Fitting an antibody to a Hyphomicrobiales lipoprotein

An arginine on one of the target's helices stands out at this site, pairing with an aspartate in the starting antibody's third heavy-chain loop. The target is a lipoprotein from Hyphomicrobiales, possibly just one domain of it, and the binder is an antibody Fv. Every structure and binding change here is computed by a model, and none is measured.

Target sequence: MKISRAGVRLPFILSATVFLTGCLAPVTIDADITTDGYDYTLRVESTLADPRAAMAAAEGRLSAQDDENARLMAANDADLPGFERFEYLGDGRFAVVVNLSGTLEAAGQGAGFPNTRRGTGTDNYLRIERAEDGTIEISSPEIPARNLAQLEALPFRPSGEVRVTPAPTDRVVEHNADRTPAIPDRAYVWTLGSWEDRISIRIAPQDDSAER

Starting antibody: VH: EVQLQESGPSLVKPSQTLSLTCSVTGDSMSKYSASWIRKFPGNKLEYMGYIIFDPFIYYHPSLKSRISITRDTSKNQHYLQLSSVTTEDTATYYCANVDLDYWGEGTLVTVSA VL: DIVLTQSPATLSVTPGDSVSLSCRASQSVRIALHWYQQKSHESPRLLIKYASNLMSGIPSRFSGSGSGTDFTLSINSVETEDFGMYFCQQSNEFPYTFGGGTKLEIK

Computed backbone of the complex, before any changes:
Amino acid sequence: MKISRAGVRLPFILSATVFLTGCLAPVTIDADITTDGYDYTLRVESTLADPRAAMAAAEGRLSAQDDENARLMAANDADLPGFERFEYLGDGRFAVVVNLSGTLEAAGQGAGFPNTRRGTGTDNYLRIERAEDGTIEISSPEIPARNLAQLEALPFRPSGEVRVTPAPTDRVVEHNADRTPAIPDRAYVWTLGSWEDRISIRIAPQDDSAER
Amino acid sequence: EVQLQESGPSLVKPSQTLSLTCSVTGDSMSKYSASWIRKFPGNKLEYMGYIIFDPFIYYHPSLKSRISITRDTSKNQHYLQLSSVTTEDTATYYCANVDLDYWGEGTLVTVSA
Amino acid sequence: DIVLTQSPATLSVTPGDSVSLSCRASQSVRIALHWYQQKSHESPRLLIKYASNLMSGIPSRFSGSGSGTDFTLSINSVETEDFGMYFCQQSNEFPYTFGGGTKLEIK
């Protein structure tokens, strides 16, 4: 798996993987992210689509060879880190389940979806990364206005929910969540419904580790 | 059915910029994405880079300082520019879709004084 | 970069012979290995995708096998139209790379 150290050269919002020509776009995305200090969990359930295959399917032009290529791509990628499911559904669509956890031990380290090997890559829709100032940044990419017309041509819009639950002892520095914690639900919540929707939250862990 | 056709000059002088156009027909999404590949004398193929939807552009690391891939979706065209060419850039240049299952006819570009 | 080594460089055969062309990767490319044919003065033609998926319109005498680092393209009963260059290409990671090719020629 290659996410580039020049990650700006890879697909920004449309790639589920970088192994093939496929830039997969979210049709649905339901994510549950937790943090506690620099420990994180990331669980994502998503339906992804290959935009060209989805358009061809909607127009009745998807061939049996295109289906077989998509099935083989999913089989090739099913053993990527954290994937519990990577299954071709037909019509250019894929069901995925990702379940990752880890510790961000240094600045510049991260985790992400759908490229689970290179979490800080700009081709991930969701990124969790440790910034130089010691904060954790969880974000999705901004889509430039000039590209929205291209995405609006697709036969689907992203939908779903992203939830981020920081430890009670950690401070949320800034965020743009649609809903904030309200007892008993400690999550910050985003509801997705358009290509323009964007996720951003910055968390400052409590520094109680004198040994680190 | 996707159809691709390269066009541009067949002779370029060293130190100049090589500029090629790829004209695309065939489906509503093919105007957004393309790949460029070149074949050197001696049958060596090199994947040069691509452009996709949100203008993410990949360039082969060896070409990064000299290559530009752009598009004009209103004209169904993609463009390749390669600056500061030398005789080592003499090759047949192809545009293709990102999946590499549809290729243009290719255009031979000779770099010579 | 993943290096793909094709062997033999040239394979001389008589129509009707059955042949196998080899592609070896410097590291695992899983099944993300594809085969192309290129005849003189033509653009490359995709034959097989993902090691073994024969593309529409390609004669059934062509087949592919392998995974990881070792891959084979087989042609059962070569026909005169099959002579030309054959390339493997990997898409497991960027940069995508091609093998050096095998020339299939008439004996």

H: and L: mark the antibody's heavy and light chains, and residues without a prefix belong to the target. Numbering runs sequentially along each chain. Each step is compared with the parent sequence, the best design up to that point.

1. Q: H:Asp54 hydrogen-bonds to Asn147, while L:Tyr96 rests on Leu20 and bonds to its backbone. Does H:D54R + L:Y96W improve or worsen predicted binding? A: It worsens it greatly, and no reliable pose emerges. Arginine reverses a charge near Arg146 and tryptophan lacks tyrosine's hydroxyl, so either could be responsible.

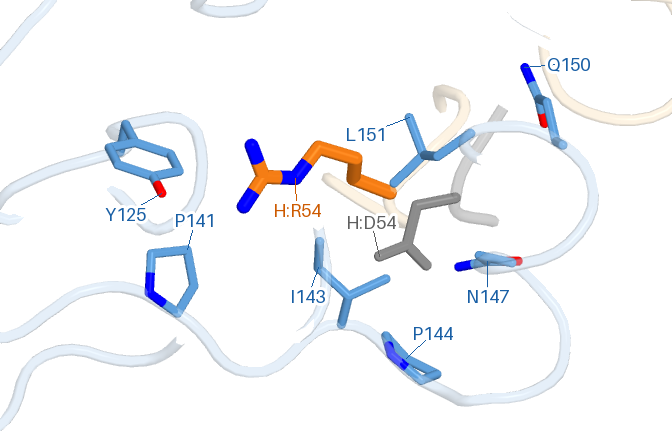
H:D54R near Asn147, Pro144 and Gln150, with the old side chain gray, the new one orange and target residues blue. Here and below, any dashes link polar atoms that lie close in one sampled model; some don't hold up in repeat predictions, and the text doesn't count them.

2. Q: H:Phe53 touches Pro51 and Gln150, L:Tyr50 lies against Leu72 and Met73, the L:Leu54 backbone bonds to Gln65, and L:Asn92 grazes Asn76. Is modelled binding tighter or looser after H:F53L + L:Y50S + L:L54A + L:N92I? A: Much looser, with no trustworthy placement of the antibody. One suspect is serine, which is too small to cover the greasy patch under the tyrosine.

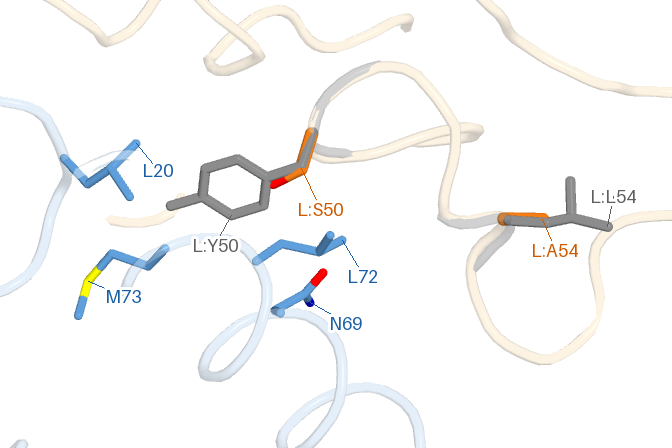
L:Y50S + L:L54A overlaid on the parent's pose, with Asn69, Leu72 and Met73.

3. Q: H:Tyr32 leans on Gln150 and H:Ile52 on Cys23. Would H:Y32N + H:I52F be a step backward in predicted binding? A: No, a step forward, and this becomes the parent sequence. H:Asn32 only brushes Gln150, but H:Phe52 reaches both Cys23 and Pro51. As the pose shifts, H:Met29 also meets Pro51 and H:Asp101 forms a salt bridge with Arg52. Fuller nonpolar packing and the added charge pair plausibly share the credit.

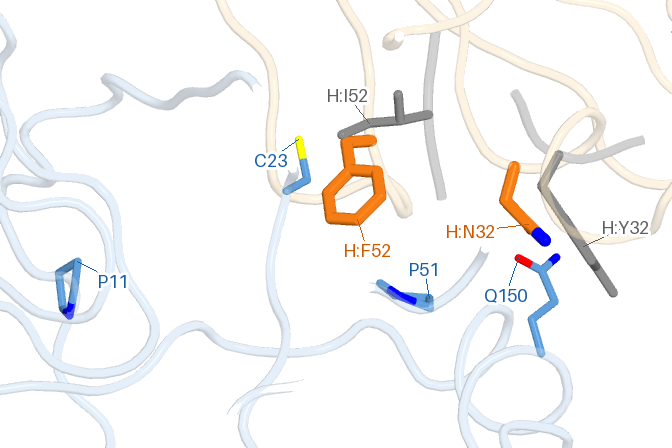
H:Y32N + H:I52F with Cys23, Pro51 and Gln150.

4. Q: H:Met29 packs against Pro51, Arg52 and Leu154, H:Asn97 and H:Tyr102 skim Arg52, and L:Tyr96 bonds to the Thr21 backbone. Does H:M29N + H:N97E + H:Y102E + L:Y96N sacrifice predicted binding strength? A: Yes, strength is sacrificed. The pose moves, H:Asn29 hardly reaches Arg52, and the other three keep no steady contact. Two sizeable packing groups are gone, and the glutamates apparently offer nothing in return.

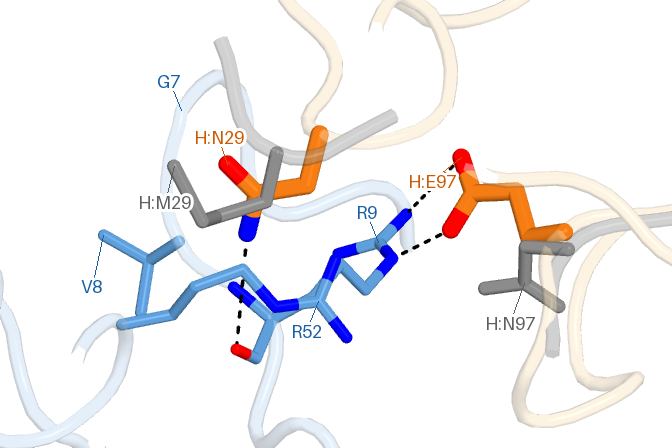
H:M29N + H:N97E near Arg9 and Arg52, with the parent overlaid on the new pose.

5. Q: H:Phe52 covers Cys23 and Pro51, and L:Phe94 touches Leu20. H:Asn32 is just within reach of Gln150, as L:Met55 is of Gln65 and Asn69. Does H:N32S + H:F52Y + L:M55L + L:F94Q leave predicted affinity intact? A: No, affinity drops. In a shifted pose, H:Tyr52 trades Pro51 for Arg52, H:Ser32 and L:Gln94 lose touch, and L:Leu55 grazes Gln65. H:Met29 also leaves Pro51, so uncovering that proline may be the cost.

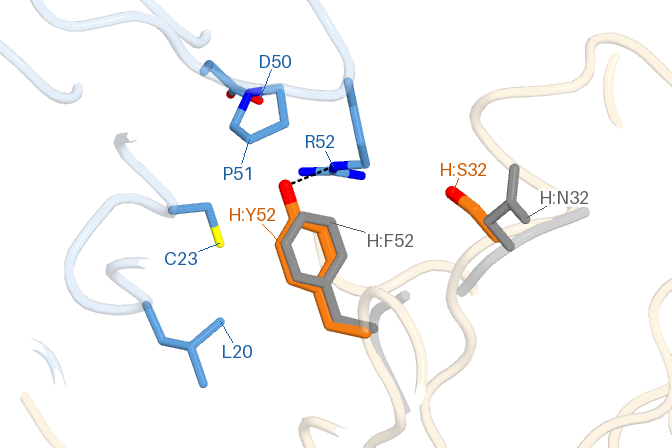
H:N32S + H:F52Y near Cys23, Pro51 and Arg52, with the parent overlaid on the new pose.

6. Q: L:Ile31 sits on Leu72 and Asn76, while H:Asp27 and L:Glu93 have no steady partner. Would H:D27N + L:I31V + L:E93I count as affinity maturation in the model? A: No, it erodes affinity severely and leaves no dependable pose. Shorter packing and two lost negative charges may matter, but the contacts do not explain so large a fall.

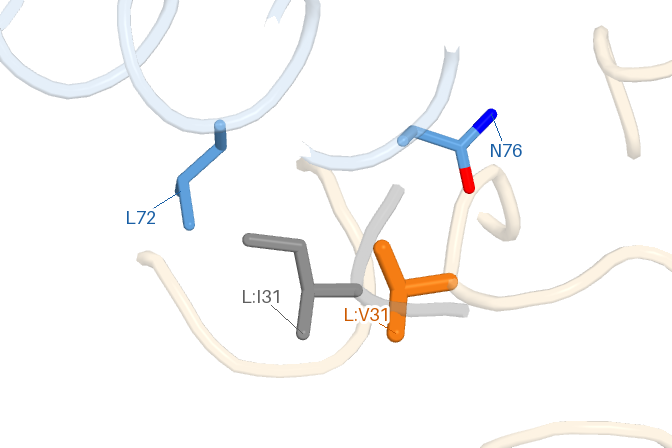
L:I31V beside Leu72 and Asn76.

7. Q: H:Ile57 makes no lasting contact, and L:Tyr50 covers Leu72 and Met73. Is H:I57V + L:Y50T predicted to improve or worsen binding? A: To worsen it sharply, with no convincing complex. Since the heavy-chain substitution is conservative, suspicion falls on the lost tyrosine ring.

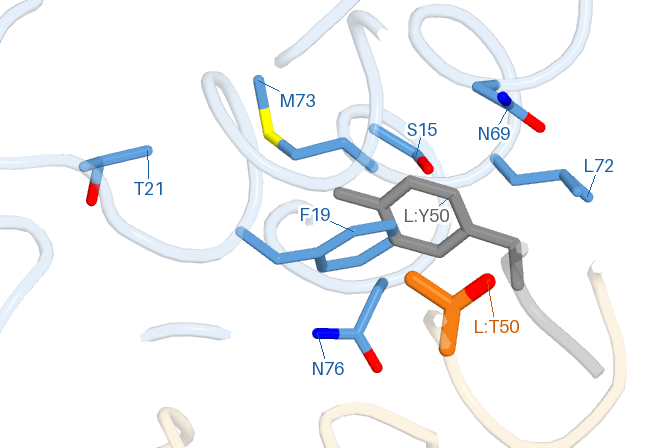
L:Y50T with Asn69, Leu72, Met73 and Asn76.

8. Q: H:Phe52 spans Cys23 and Pro51, and L:Ala32 lightly touches Asn76. Tighter or looser in the model after H:F52V + L:A32N? A: Far looser, and the placement is unreliable. Valine may be too short to span those residues, or asparagine may crowd the space alanine occupies.

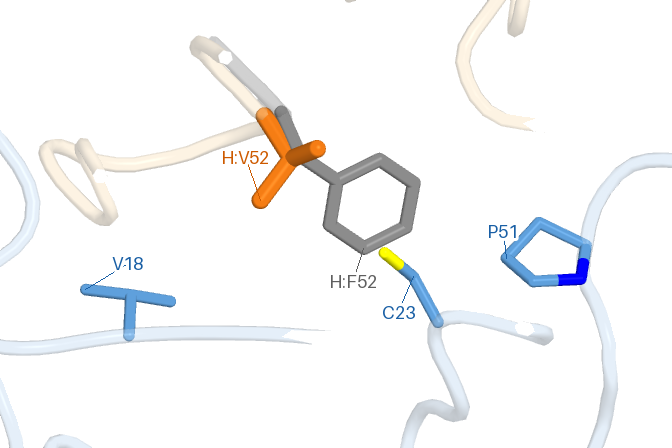
H:F52V overlaid on the parent's pose, with Val18, Cys23 and Pro51.

9. Q: H:Lys31 has no steady partner, H:Phe53 meets Leu151, L:Ser91 skims Thr21, and L:Phe94 rests on Leu20. Would H:K31L + H:F53L + L:S91P + L:F94S set predicted binding back? A: No, it moves forward, giving a new parent sequence. H:Leu53 contacts Pro51 and Leu151, L:Pro91 packs on Thr21, and L:Ser94 just reaches Arg118. With the pose adjusted, H:Asn32 and the H:Leu31 backbone both hydrogen-bond to Gln150, and H:Phe52 adds Leu24. The heavy chain seems better seated, which suggests H:F53L alone does not explain step 2.

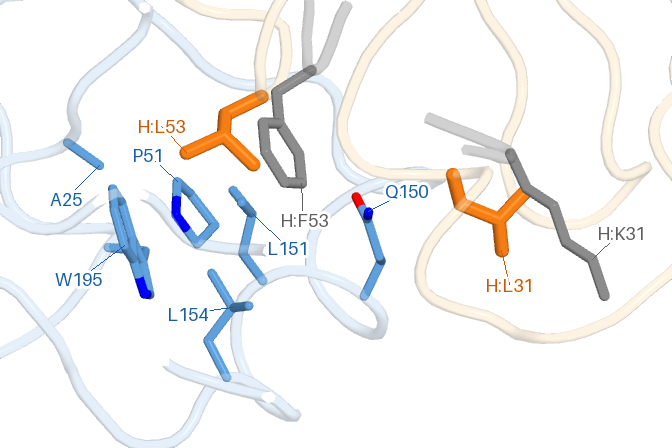
H:K31L + H:F53L with Pro51, Gln150, Leu151 and Leu154.

10. Q: H:Phe52 touches Cys23, Leu24 and Pro51, and H:Pro55 lies on Pro141 and Ile143 with a backbone bond to Arg127. L:Arg30 and L:Asn92 both bond to Asn76. Does H:F52I + H:P55V + L:R30K + L:N92S give up predicted strength? A: No, strength is roughly preserved, and the parent stays. In the altered pose, H:Ile52 leaves its patch, H:Val55 moves to Pro144, and L:Ser92 loses its bond. New salt bridges, L:Lys30 to Asp79 and H:Asp54 to Arg146, may offset those losses.

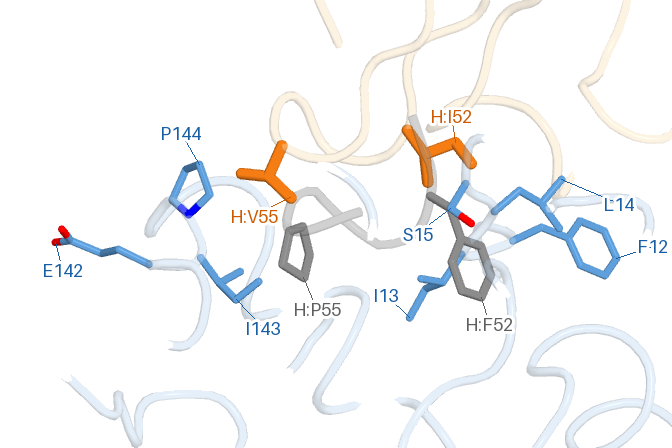
H:F52I + H:P55V with Phe12, Ile143 and Pro144.

11. Q: H:Tyr50 touches Cys23 and bonds to Asp123, H:Leu53 meets Pro51 and Leu151, H:Phe56 lies along Asp123 to Tyr125, and L:Arg30 bonds to the Asn76 backbone. Does predicted affinity survive H:Y50Q + H:L53Q + H:F56L + L:R30Y? A: No, it falls steeply, with no credible pose. Polar glutamine probably suits the nonpolar neighbours of H:Leu53 poorly, though all four substitutions disturb contacts.

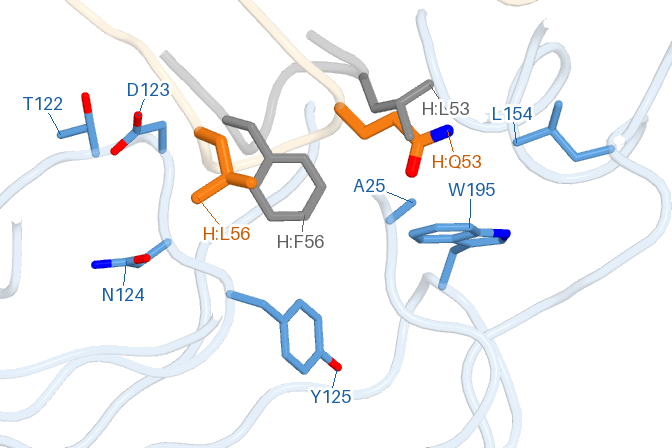
H:L53Q + H:F56L overlaid on the parent's pose, with Asp123, Tyr125 and Leu154.

12. Q: H:Phe56 runs along Asp123 to Tyr125, H:Tyr58 touches Arg118, and L:Arg30 bonds to Asn76. L:Tyr50 covers Leu72 and Met73 and bonds to Thr21. Is H:F56P + H:Y58H + L:R30G + L:Y50W expected to mature affinity? A: No, it erodes it badly. L:Trp50 spreads onto Asn69 and Asn76 but lacks the Thr21 bond. H:Pro56 keeps only Asp123, H:His58 disengages, and L:Gly30 scarcely meets Asn76. The pose shift also pulls H:Phe52 and H:Leu53 off Pro51, likely outweighing the broader ring.

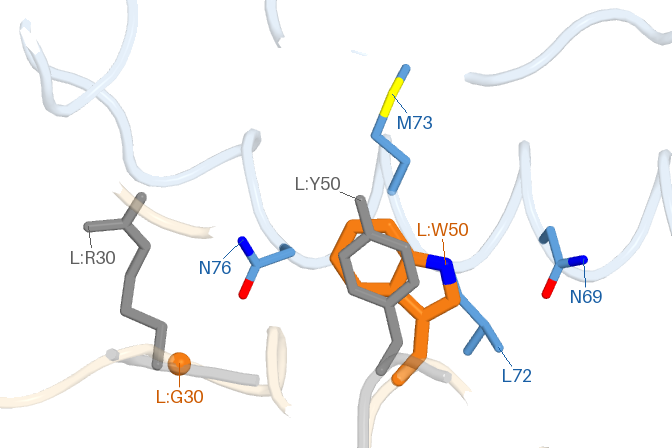
L:R30G + L:Y50W near Asn69, Leu72, Met73 and Asn76, with the parent overlaid on the new pose.

13. Q: L:Met55 brushes Asn69 and L:Ser94 brushes Arg118. Does L:M55L + L:S94F improve or worsen modelled binding? A: Neither; it looks neutral, so the parent is kept. L:Phe94 packs against Thr17 and Thr21, L:Leu55 grazes Gln65, and L:Asn53 slips off Glu68. These positions appear tolerant, unless their effects cancel.

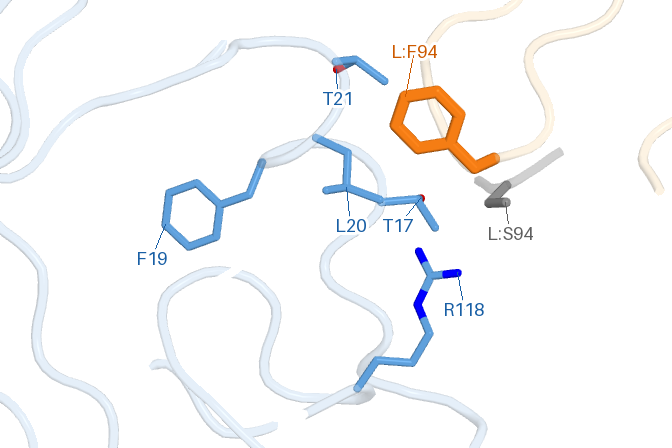
L:S94F with Thr17, Thr21 and Arg118.

14. Q: The H:Leu31 backbone bonds to Gln150, H:Asp54 touches Pro144 and bonds to Asn147, H:Phe56 lines Asp123 to Tyr125, and H:Val98 meets Cys23. Is binding predicted to be tighter or looser after H:L31Q + H:D54R + H:F56L + H:V98W? A: Much looser, without a believable pose. As in step 1, arginine may be repelled by Arg146, and tryptophan could be too bulky beside Cys23.

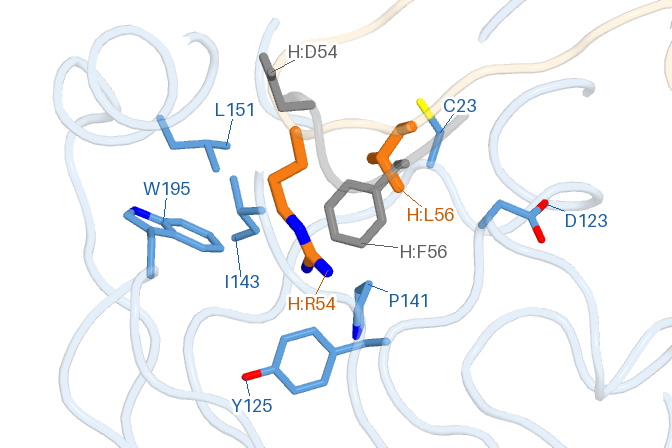
H:D54R + H:F56L with Asp123, Tyr125, Pro141 and Ile143.

15. Q: H:Asn32 hydrogen-bonds to Gln150, while L:Tyr50 bonds to Thr21 and covers Leu72 and Met73. Would H:N32D + L:Y50Q be a step backward in the model? A: Yes, a large one, and the complex cannot be placed reliably. Aspartate gives up a hydrogen-bond donor, and glutamine is probably a poor substitute for tyrosine's flat ring.

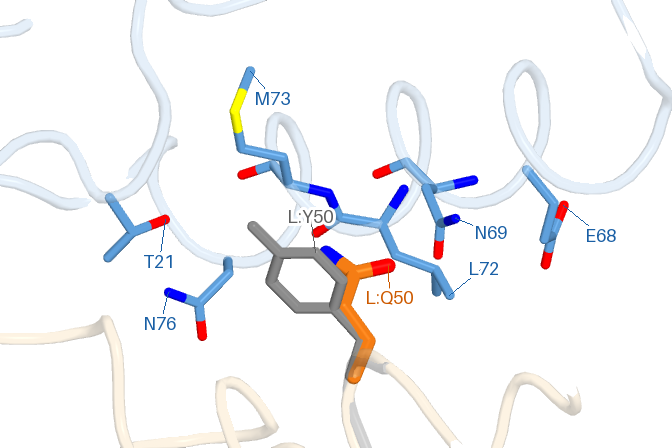
L:Y50Q overlaid on the parent's pose, with Thr21, Leu72 and Met73.

16. Q: H:Pro55 contacts Pro141 and Ile143 and makes a backbone bond to Arg127, while L:Arg30 bonds to the Asn76 backbone. Does H:P55I + L:R30K sacrifice predicted strength? A: No, strength improves, and both substitutions join the parent sequence. H:Ile55 packs against Tyr125 and H:Phe56 gains Pro114, although H:Leu53 leaves Pro51 and H:Tyr50 loses its Asp123 bond. L:Lys30 keeps the Asn76 bond and pairs with Asp79, as in step 10. That charge pair and the new packing may both help.

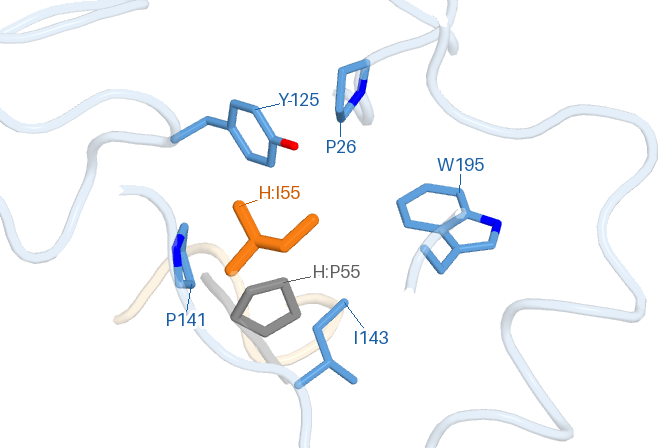
H:P55I among Pro26, Tyr125, Pro141, Ile143 and Trp195.

17. Q: H:Phe52 covers Cys23 to Ala25 and Pro51, H:Phe56 touches Pro114 and Asp123 to Tyr125, and L:Pro91 skims Phe19. Does H:F52L + H:F56Q + L:P91M leave predicted affinity unchanged? A: No, affinity increases, and all three are kept. H:Leu52 holds Cys23, Leu24 and Pro51, while H:Gln56 stays on Asp123 and hydrogen-bonds to the Leu24 backbone. L:Met91 has no steady contact. H:Leu31 swaps its Gln150 bond for packing, and H:Leu53 regains Pro51. The glutamine may help by offering a side-chain bond that phenylalanine, leucine and proline cannot.

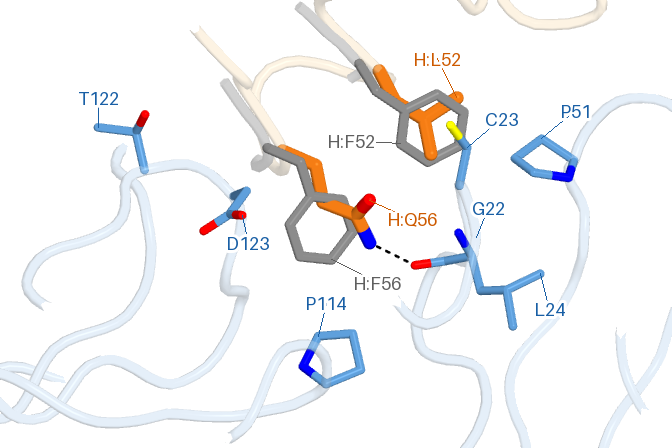
H:F52L + H:F56Q with Cys23, Leu24, Pro51 and Asp123.

The best design comes from step 17 and carries the gains of steps 3, 9 and 16. Its predicted binding is far better than the starting antibody's, and its modelled interface is confident.

Final antibody: VH: EVQLQESGPSLVKPSQTLSLTCSVTGDSMSLNSASWIRKFPGNKLEYMGYILLDIQIYYHPSLKSRISITRDTSKNQHYLQLSSVTTEDTATYYCANVDLDYWGEGTLVTVSA VL: DIVLTQSPATLSVTPGDSVSLSCRASQSVKIALHWYQQKSHESPRLLIKYASNLMSGIPSRFSGSGSGTDFTLSINSVETEDFGMYFCQQMNESPYTFGGGTKLEIK

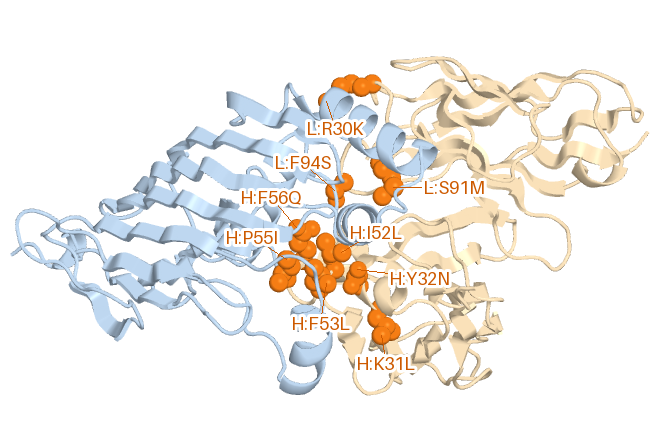
The final complex, with the target pale blue, the antibody pale orange and side chains that differ from the start as orange spheres.

So what does this target want? No substitution is tested alone, so these preferences are inferred. The predictions favor a nonpolar core, with H:Leu52 and H:Leu53 over Cys23, Leu24, Pro51 and Leu151, H:Met29 against Arg52 and Met55, and H:Ile55 among Pro26, Tyr125 and Trp195. On the light chain, they favor L:Tyr50 and L:Ile31 on the helix bearing Leu72.

Around that core, they favor matched polar partners: H:Asn32 for Gln150, H:Asp54 for Asn147, and H:Gln56 for the Leu24 backbone. H:Asp99 and H:Asp101 supply negative charge to Arg52, and L:Lys30 supplies positive charge to Asp79.

The predictions argue against replacing L:Tyr50, since every variant that does so fares far worse, and against arginine at H:54. Valine at H:52, leucine or proline at H:56, and polar replacements for H:Met29 or H:Leu53 also appear only in losing designs and are best avoided.